# Fitting a nanobody to a Nocardia HicA toxin

The surface in question spans two helical stretches and the C-terminal tail of a Nocardia HicA family toxin, part of a type II toxin-antitoxin system. It offers a nanobody (VHH) an arginine, an aspartate and several exposed backbone groups.

Target: MISEQPTRTILQELIRSGWSRKRQGKGSHSLWQCPTGQHSVTVPDGHTTIRAGVVRSIRKAVDGCSC

Starting nanobody: EVQLLESGGGEVQPGGSLRLSCAASGFTFSLSSMSWYRQAPGKQREWVSTINRVGVTEYAESVKGRFTISRDNAKNTLYLQMSSLRAEDTAVYYCAAAKRGGSFYSLRNESYYNYWGQGTLVTVKP

All structures and outcomes here are computed, with no binding measurements behind them. Each variant is built on and compared with the baseline, the best design so far. Numbering is sequential along each chain, and residues belong to the nanobody unless marked as the target's.

## CDR2 and CDR3 along the helices

S103D+F104Y+S106L alters CDR3, where F104 rests against target R16, and S106 and the backbone of S103 hydrogen-bond to target D63. The variant underperforms in silico. It has no reliable docked position, possibly because leucine cannot replace the serine hydroxyl and the new aspartate repels target D63.

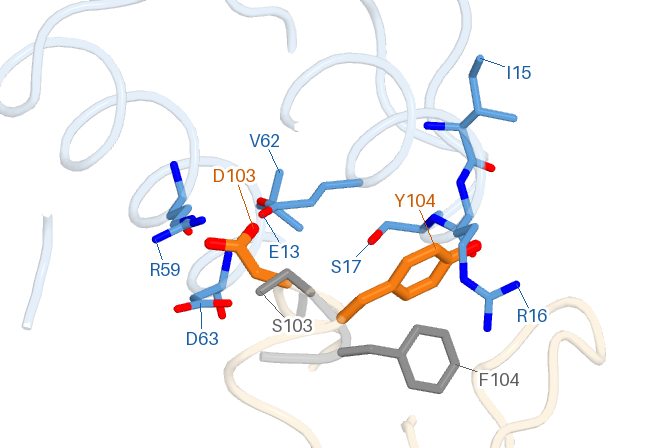
S103D+F104Y is overlaid on the earlier pose near target R16 and D63, with old side chains gray, new ones orange and target residues blue. Here and below, any dashes link polar atoms that lie close in one sampled model; some don't hold up in repeat predictions, and the text doesn't count them.

N52I+E58D+R100Y replaces N52, which bonds to the backbone of target R16, E58, which salt-bridges that arginine, and R100, which lies against target S66. The modelled interaction gets weaker, and the placement becomes uncertain. Removing an amide and shortening an acid may both loosen the hold on target R16.

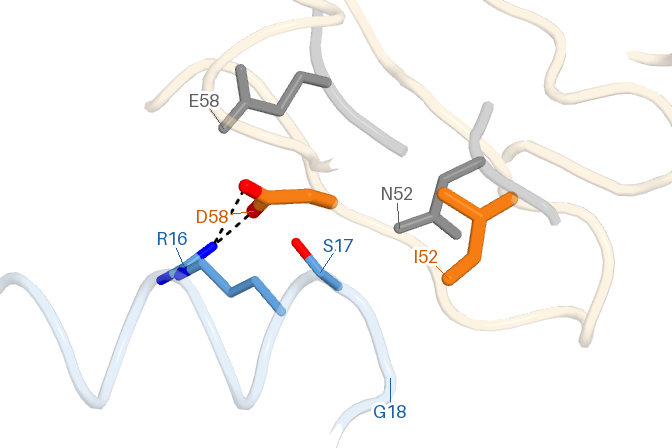
N52I+E58D is shown beside target R16, S17 and G18.

In R100G+G102L+Y112F, the outgoing R100 touches target S66, the G102 backbone bonds to target S17 and V62, and Y112 contacts target D63 and bonds to its backbone. This combination underperforms in silico, with no dependable pose. Leucine may be too bulky where glycine brings the loop close to the target.

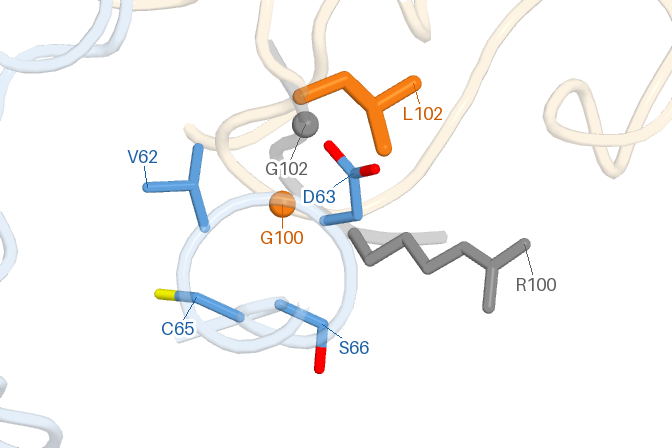
G102L+R100G appears with target V62, D63, C65 and S66.

E58Q alone neutralizes the glutamate paired with target R16. The result is a weaker modelled interaction and an unresolved binding mode. Since glutamine is about the same size, the lost charge is the likely cause.

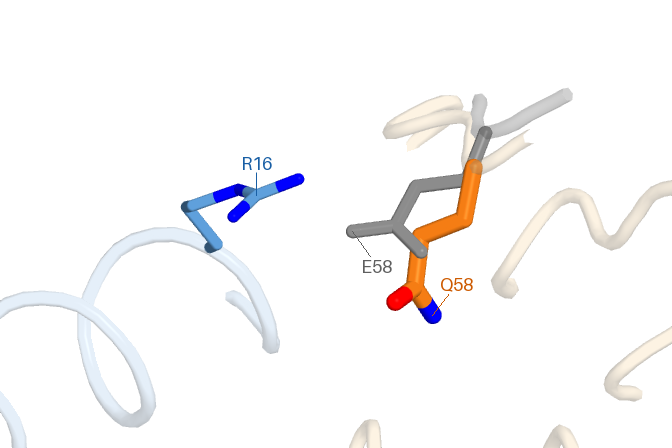
E58Q is drawn next to target R16.

## Contacts from the tail to target R16

R53K+E58D+A98G+Y112F involves R53, which leans on target P35 and bonds to the backbone of target C65 and C67. E58 and Y112 engage target R16 and D63, while A98 has no regular partner. The variant underperforms in silico and cannot be placed reliably. The shorter acid at 58 is one suspect, though nothing isolates it.

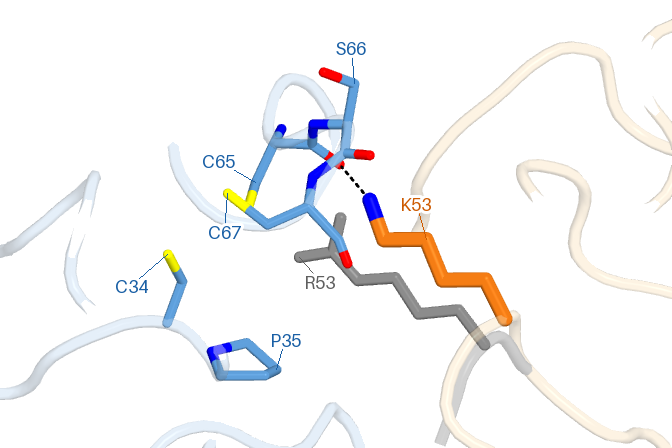
R53K is shown near target P35, C65 and C67.

R53K+V56S+K99Y+R100T combines the same tail-facing change with others at V56, against target R16, and at K99 and R100, which respectively graze and rest on target S66. The modelled interaction weakens. Without a trustworthy pose, reduced packing from the smaller residues at 56 and 100 is only a guess.

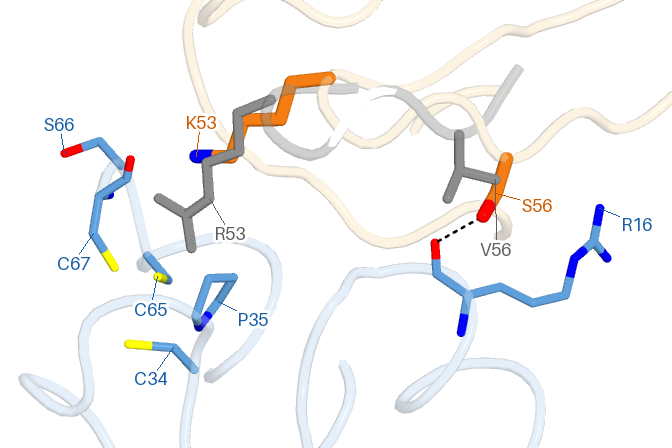
R53K+V56S appears with target R16, P35 and C65 to C67.

G102S+F104D+Y112K changes the glycine bonded to target S17 and V62, plus the rings against target R16 and D63. It underperforms in silico and leaves the docking uncertain. Crowding at 102 or loss of the ring at 112 could outweigh any attraction between D104 and target R16.

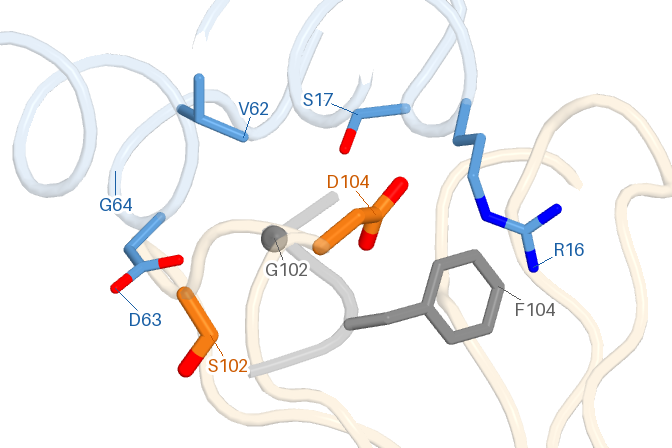
F104D+G102S is overlaid on the earlier pose near target R16, S17 and V62.

L31K+R53I+E58W swaps the leucine against target C67, the arginine bonded to the tail and the acid paired with target R16. The modelled interaction is weaker, with no clear arrangement of the partners. Plausibly, isoleucine and tryptophan cannot supply the polar contacts they displace.

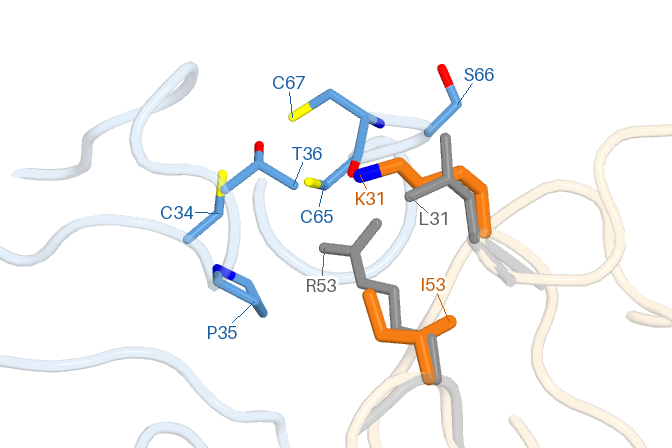
R53I+L31K is laid onto the earlier pose beside target P35 and C67.

F104E puts an acid in place of the ring lying against target R16. It outperforms the starting design in silico and becomes the baseline. E104 forms a salt bridge with target R16, while S103 gains packing on target V62 and a further hydrogen bond to target D63. E58 keeps its salt bridge but loses its packing. Glutamate probably suits this spot because it complements the arginine's charge and is long enough to reach it.

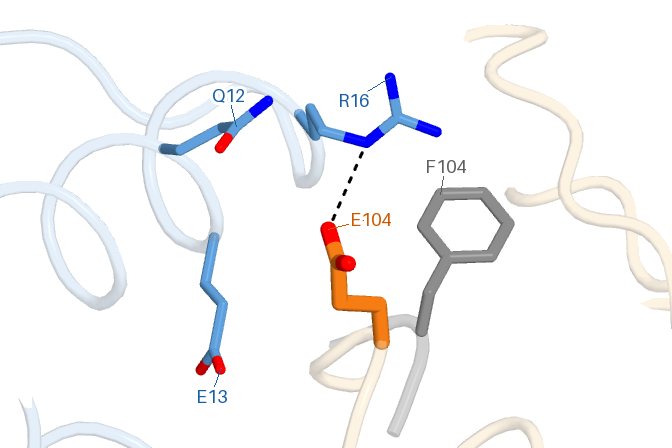
F104E is shown with target Q12, E13 and R16.

R53Y+K99F+R100N+E104P replaces R53, now only brushing target P35 and the tail, both basic residues near target S66, and the glutamate bridging to target R16. The modelled interaction gets much weaker, and no convincing pose emerges. Proline removes the charge and restricts the backbone, which may disrupt CDR3.

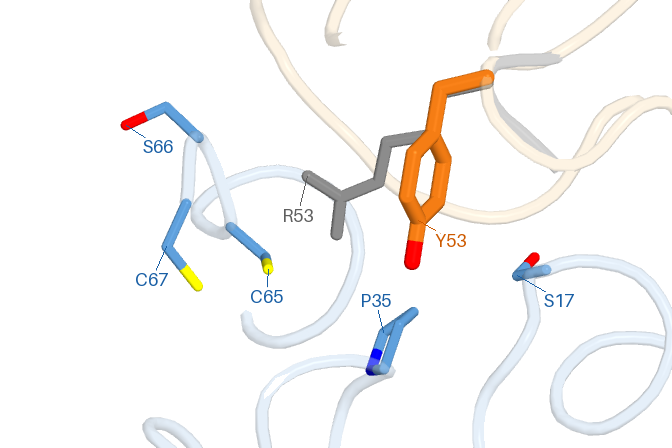
R53Y is overlaid on the earlier pose near target P35 and C65 to C67.

## CDR1 and the rim around target S66

L31R+R53K+Y112F+N114D changes L31 on target C67, R53 loosely beside the tail, Y112 on target D63, and N114, which has no stable contact. The modelled interaction strengthens, and all four changes carry forward. K53 bonds to the backbone of target C65 and C67, R31 still meets target C67, and F112 keeps the packing while losing the hydrogen bond. A better grip on the tail may contribute, but R53K and Y112F also occur in weaker variants, so neither earns individual credit.

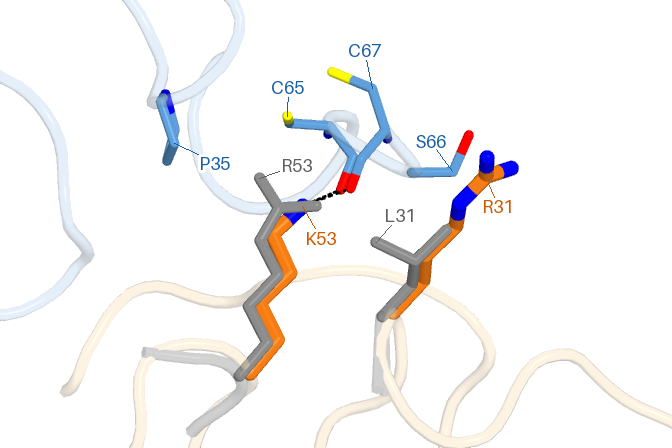
R53K+L31R is drawn beside target P35 and C65 to C67.

S32A+E58Q+R100Y alters a serine with no lasting contact, the acid at 58 bridging to target R16, and R100, which touches target S66 and now bonds to the backbone of target D63. The variant outperforms in silico and takes over as baseline. Y100 lies on target S66, Q58 only skims target R16, and A32 has no partner. Bonds from K53 to target C67 and from G101 to target C65 disappear, so the contacts do not explain the gain. E58Q may be tolerable now because E104 supplies the negative charge.

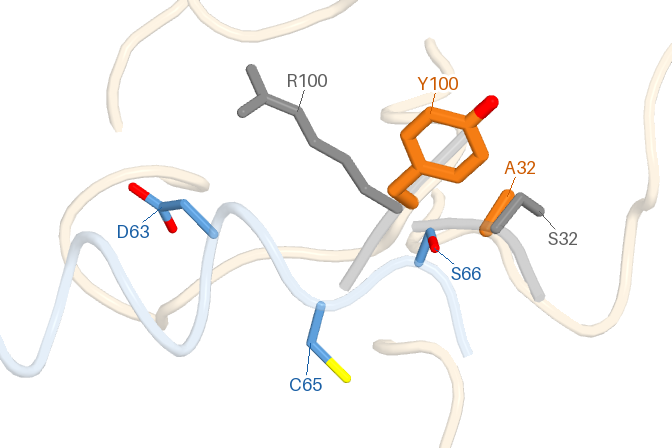
R100Y+S32A appears with target D63, C65 and S66.

R31I+Q58D+Y100R revisits the residues resting on target C67, skimming target R16 and covering target S66. It underperforms in silico. I31 makes only slight contact with the tail, D58 has no steady partner, and K53 shifts its bond from target C65 to C67. R100 and G101 regain their hydrogen bonds, suggesting that such bonds need not make up for poorer packing.

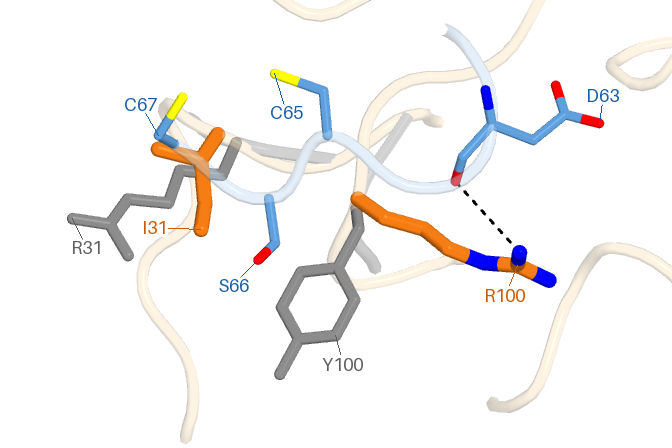
Y100R+R31I is shown near target D63, S66 and C67.

## Packing around target R16, G18 and D63

V54I+Y100R+E104F+F112Y enlarges the valine on target S17 and G18 and reverts the residues facing target S66, R16 and D63. The modelled interaction becomes far weaker. I54 touches target G18 and Y112 recovers its hydrogen bond, but R100 makes only glancing contacts, K53 loses its bond to target C65, and S103 leaves target R59. F104 meets target R16 without a salt bridge, a likely cost given the result of F104E alone.

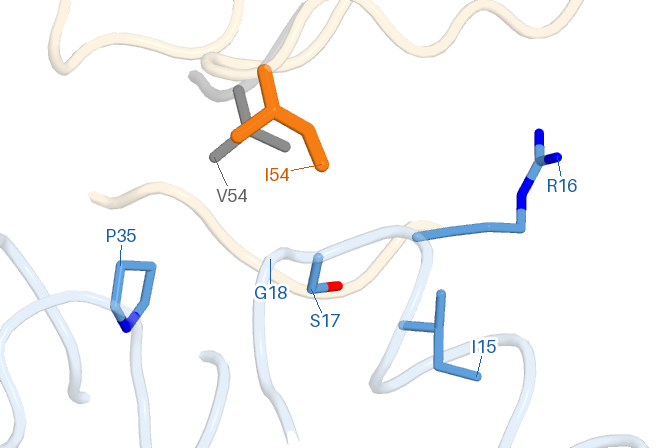
V54I is drawn with target S17, G18 and P35.

Y100T+E104Q+Y105V+F112Y again changes the partners of target S66, R16 and D63, along with Y105, which lies across target I2 and R59. It underperforms by a wide margin in silico and has no credible docked geometry. Neutralizing 104 while removing two aromatic rings probably sacrifices both charge pairing and packing.

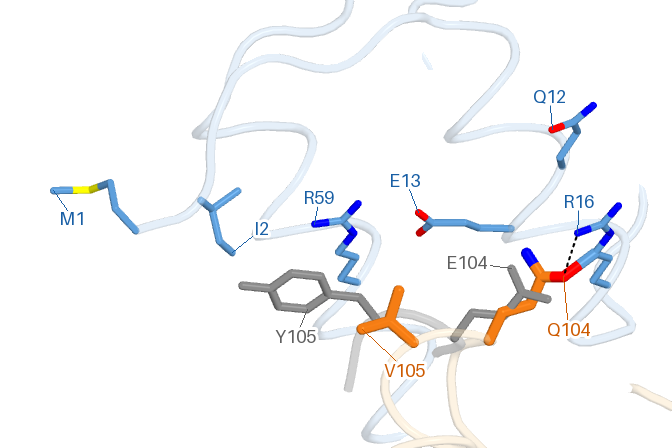
E104Q+Y105V appears beside target I2, R16 and R59.

V54Y+V56S+F112N exchanges hydrophobic residues that sit on target S17 and G18, R16, and D63, respectively. A much weaker modelled interaction follows. Y54 reaches target P35 and C67, the tail bonds rearrange, and S56 still touches target R16. However, N112 loses target D63, the T57 backbone releases target R16, and E104 sits near the like-charged target E13. These costs seem to outweigh the added tail contacts.

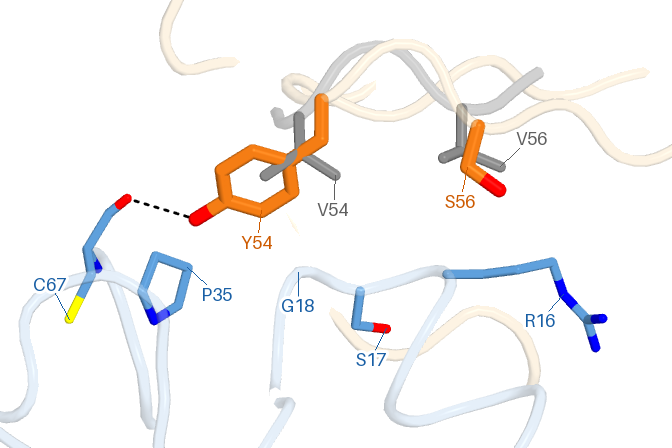
V54Y+V56S is shown with target R16, G18, P35 and C67.

V56Y+E104D+S106R+F112K changes V56 and E104, both on target R16, and S106 and F112, both on target D63. In silico it underperforms heavily, with no well-defined pose. Aspartate may be too short at 104, and the long basic side chains may fit poorly around target D63 despite their complementary charge.

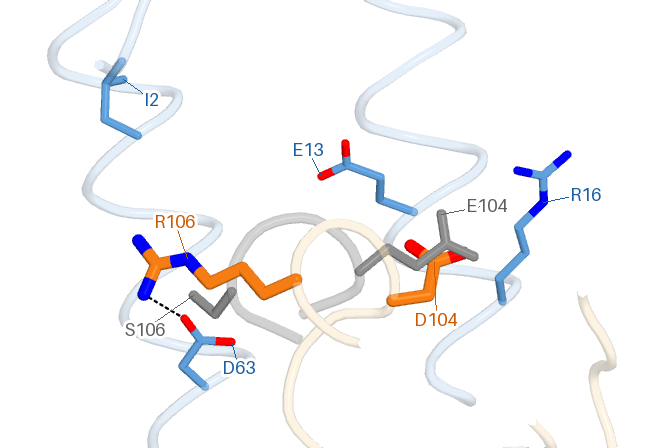
E104D+S106R is drawn near target E13, R16 and D63.

S33A+V54I+N109Q changes the valine on target S17 and G18, plus two residues without persistent contacts. The modelled interaction gets stronger, and the changes are kept. I54 lightly brushes target I15 through G18, A33 and Q109 remain unengaged, and R31 loses its packing on target C67. These contacts offer no clear reason for the gain.

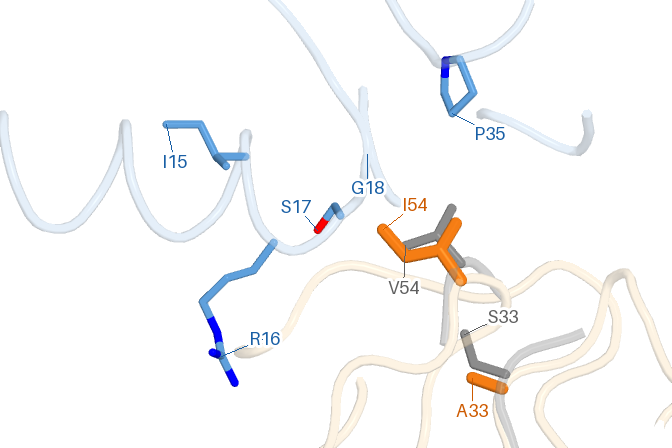
V54I+S33A appears with target I15 to G18 and P35.

## What the target surface wants

That last variant is the best overall, with a modelled interaction far stronger than the start and a confidently predicted interface. It carries L31R+S32A+S33A+R53K+V54I+E58Q+R100Y+F104E+N109Q+Y112F+N114D.

Final nanobody: EVQLLESGGGEVQPGGSLRLSCAASGFTFSRAAMSWYRQAPGKQREWVSTINKIGVTQYAESVKGRFTISRDNAKNTLYLQMSSLRAEDTAVYYCAAAKYGGSEYSLRQESFYDYWGQGTLVTVKP

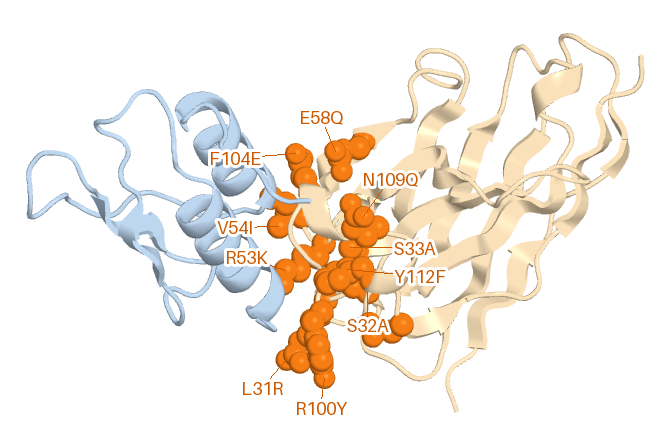
The whole final complex shows the target in pale blue and the binder in pale orange, with side chains that differ from the start as orange spheres.

The predictions favor surrounding target R16, with glutamate at 104 for a salt bridge, V56 for packing, and hydrogen bonds from N52 and the T57 backbone. F104E is the only improvement traced to a single change. With it present, the acid at 58 appears dispensable.

Around target D63, they favor small hydrogen-bonding serines at 103 and 106 and an aromatic ring at 112. Y105 covers target I2 and R59 and bonds to the backbone of target M1. At the tail, K53 bonds to the backbone of target C65 and Y100 rests on target S66.

They argue against leaving target R16 without an acidic partner. More tentatively, since these changes come in groups, they also disfavor shortening the acid at 104, replacing G102, putting bulky residues at 106, and removing the ring at 105 or 112.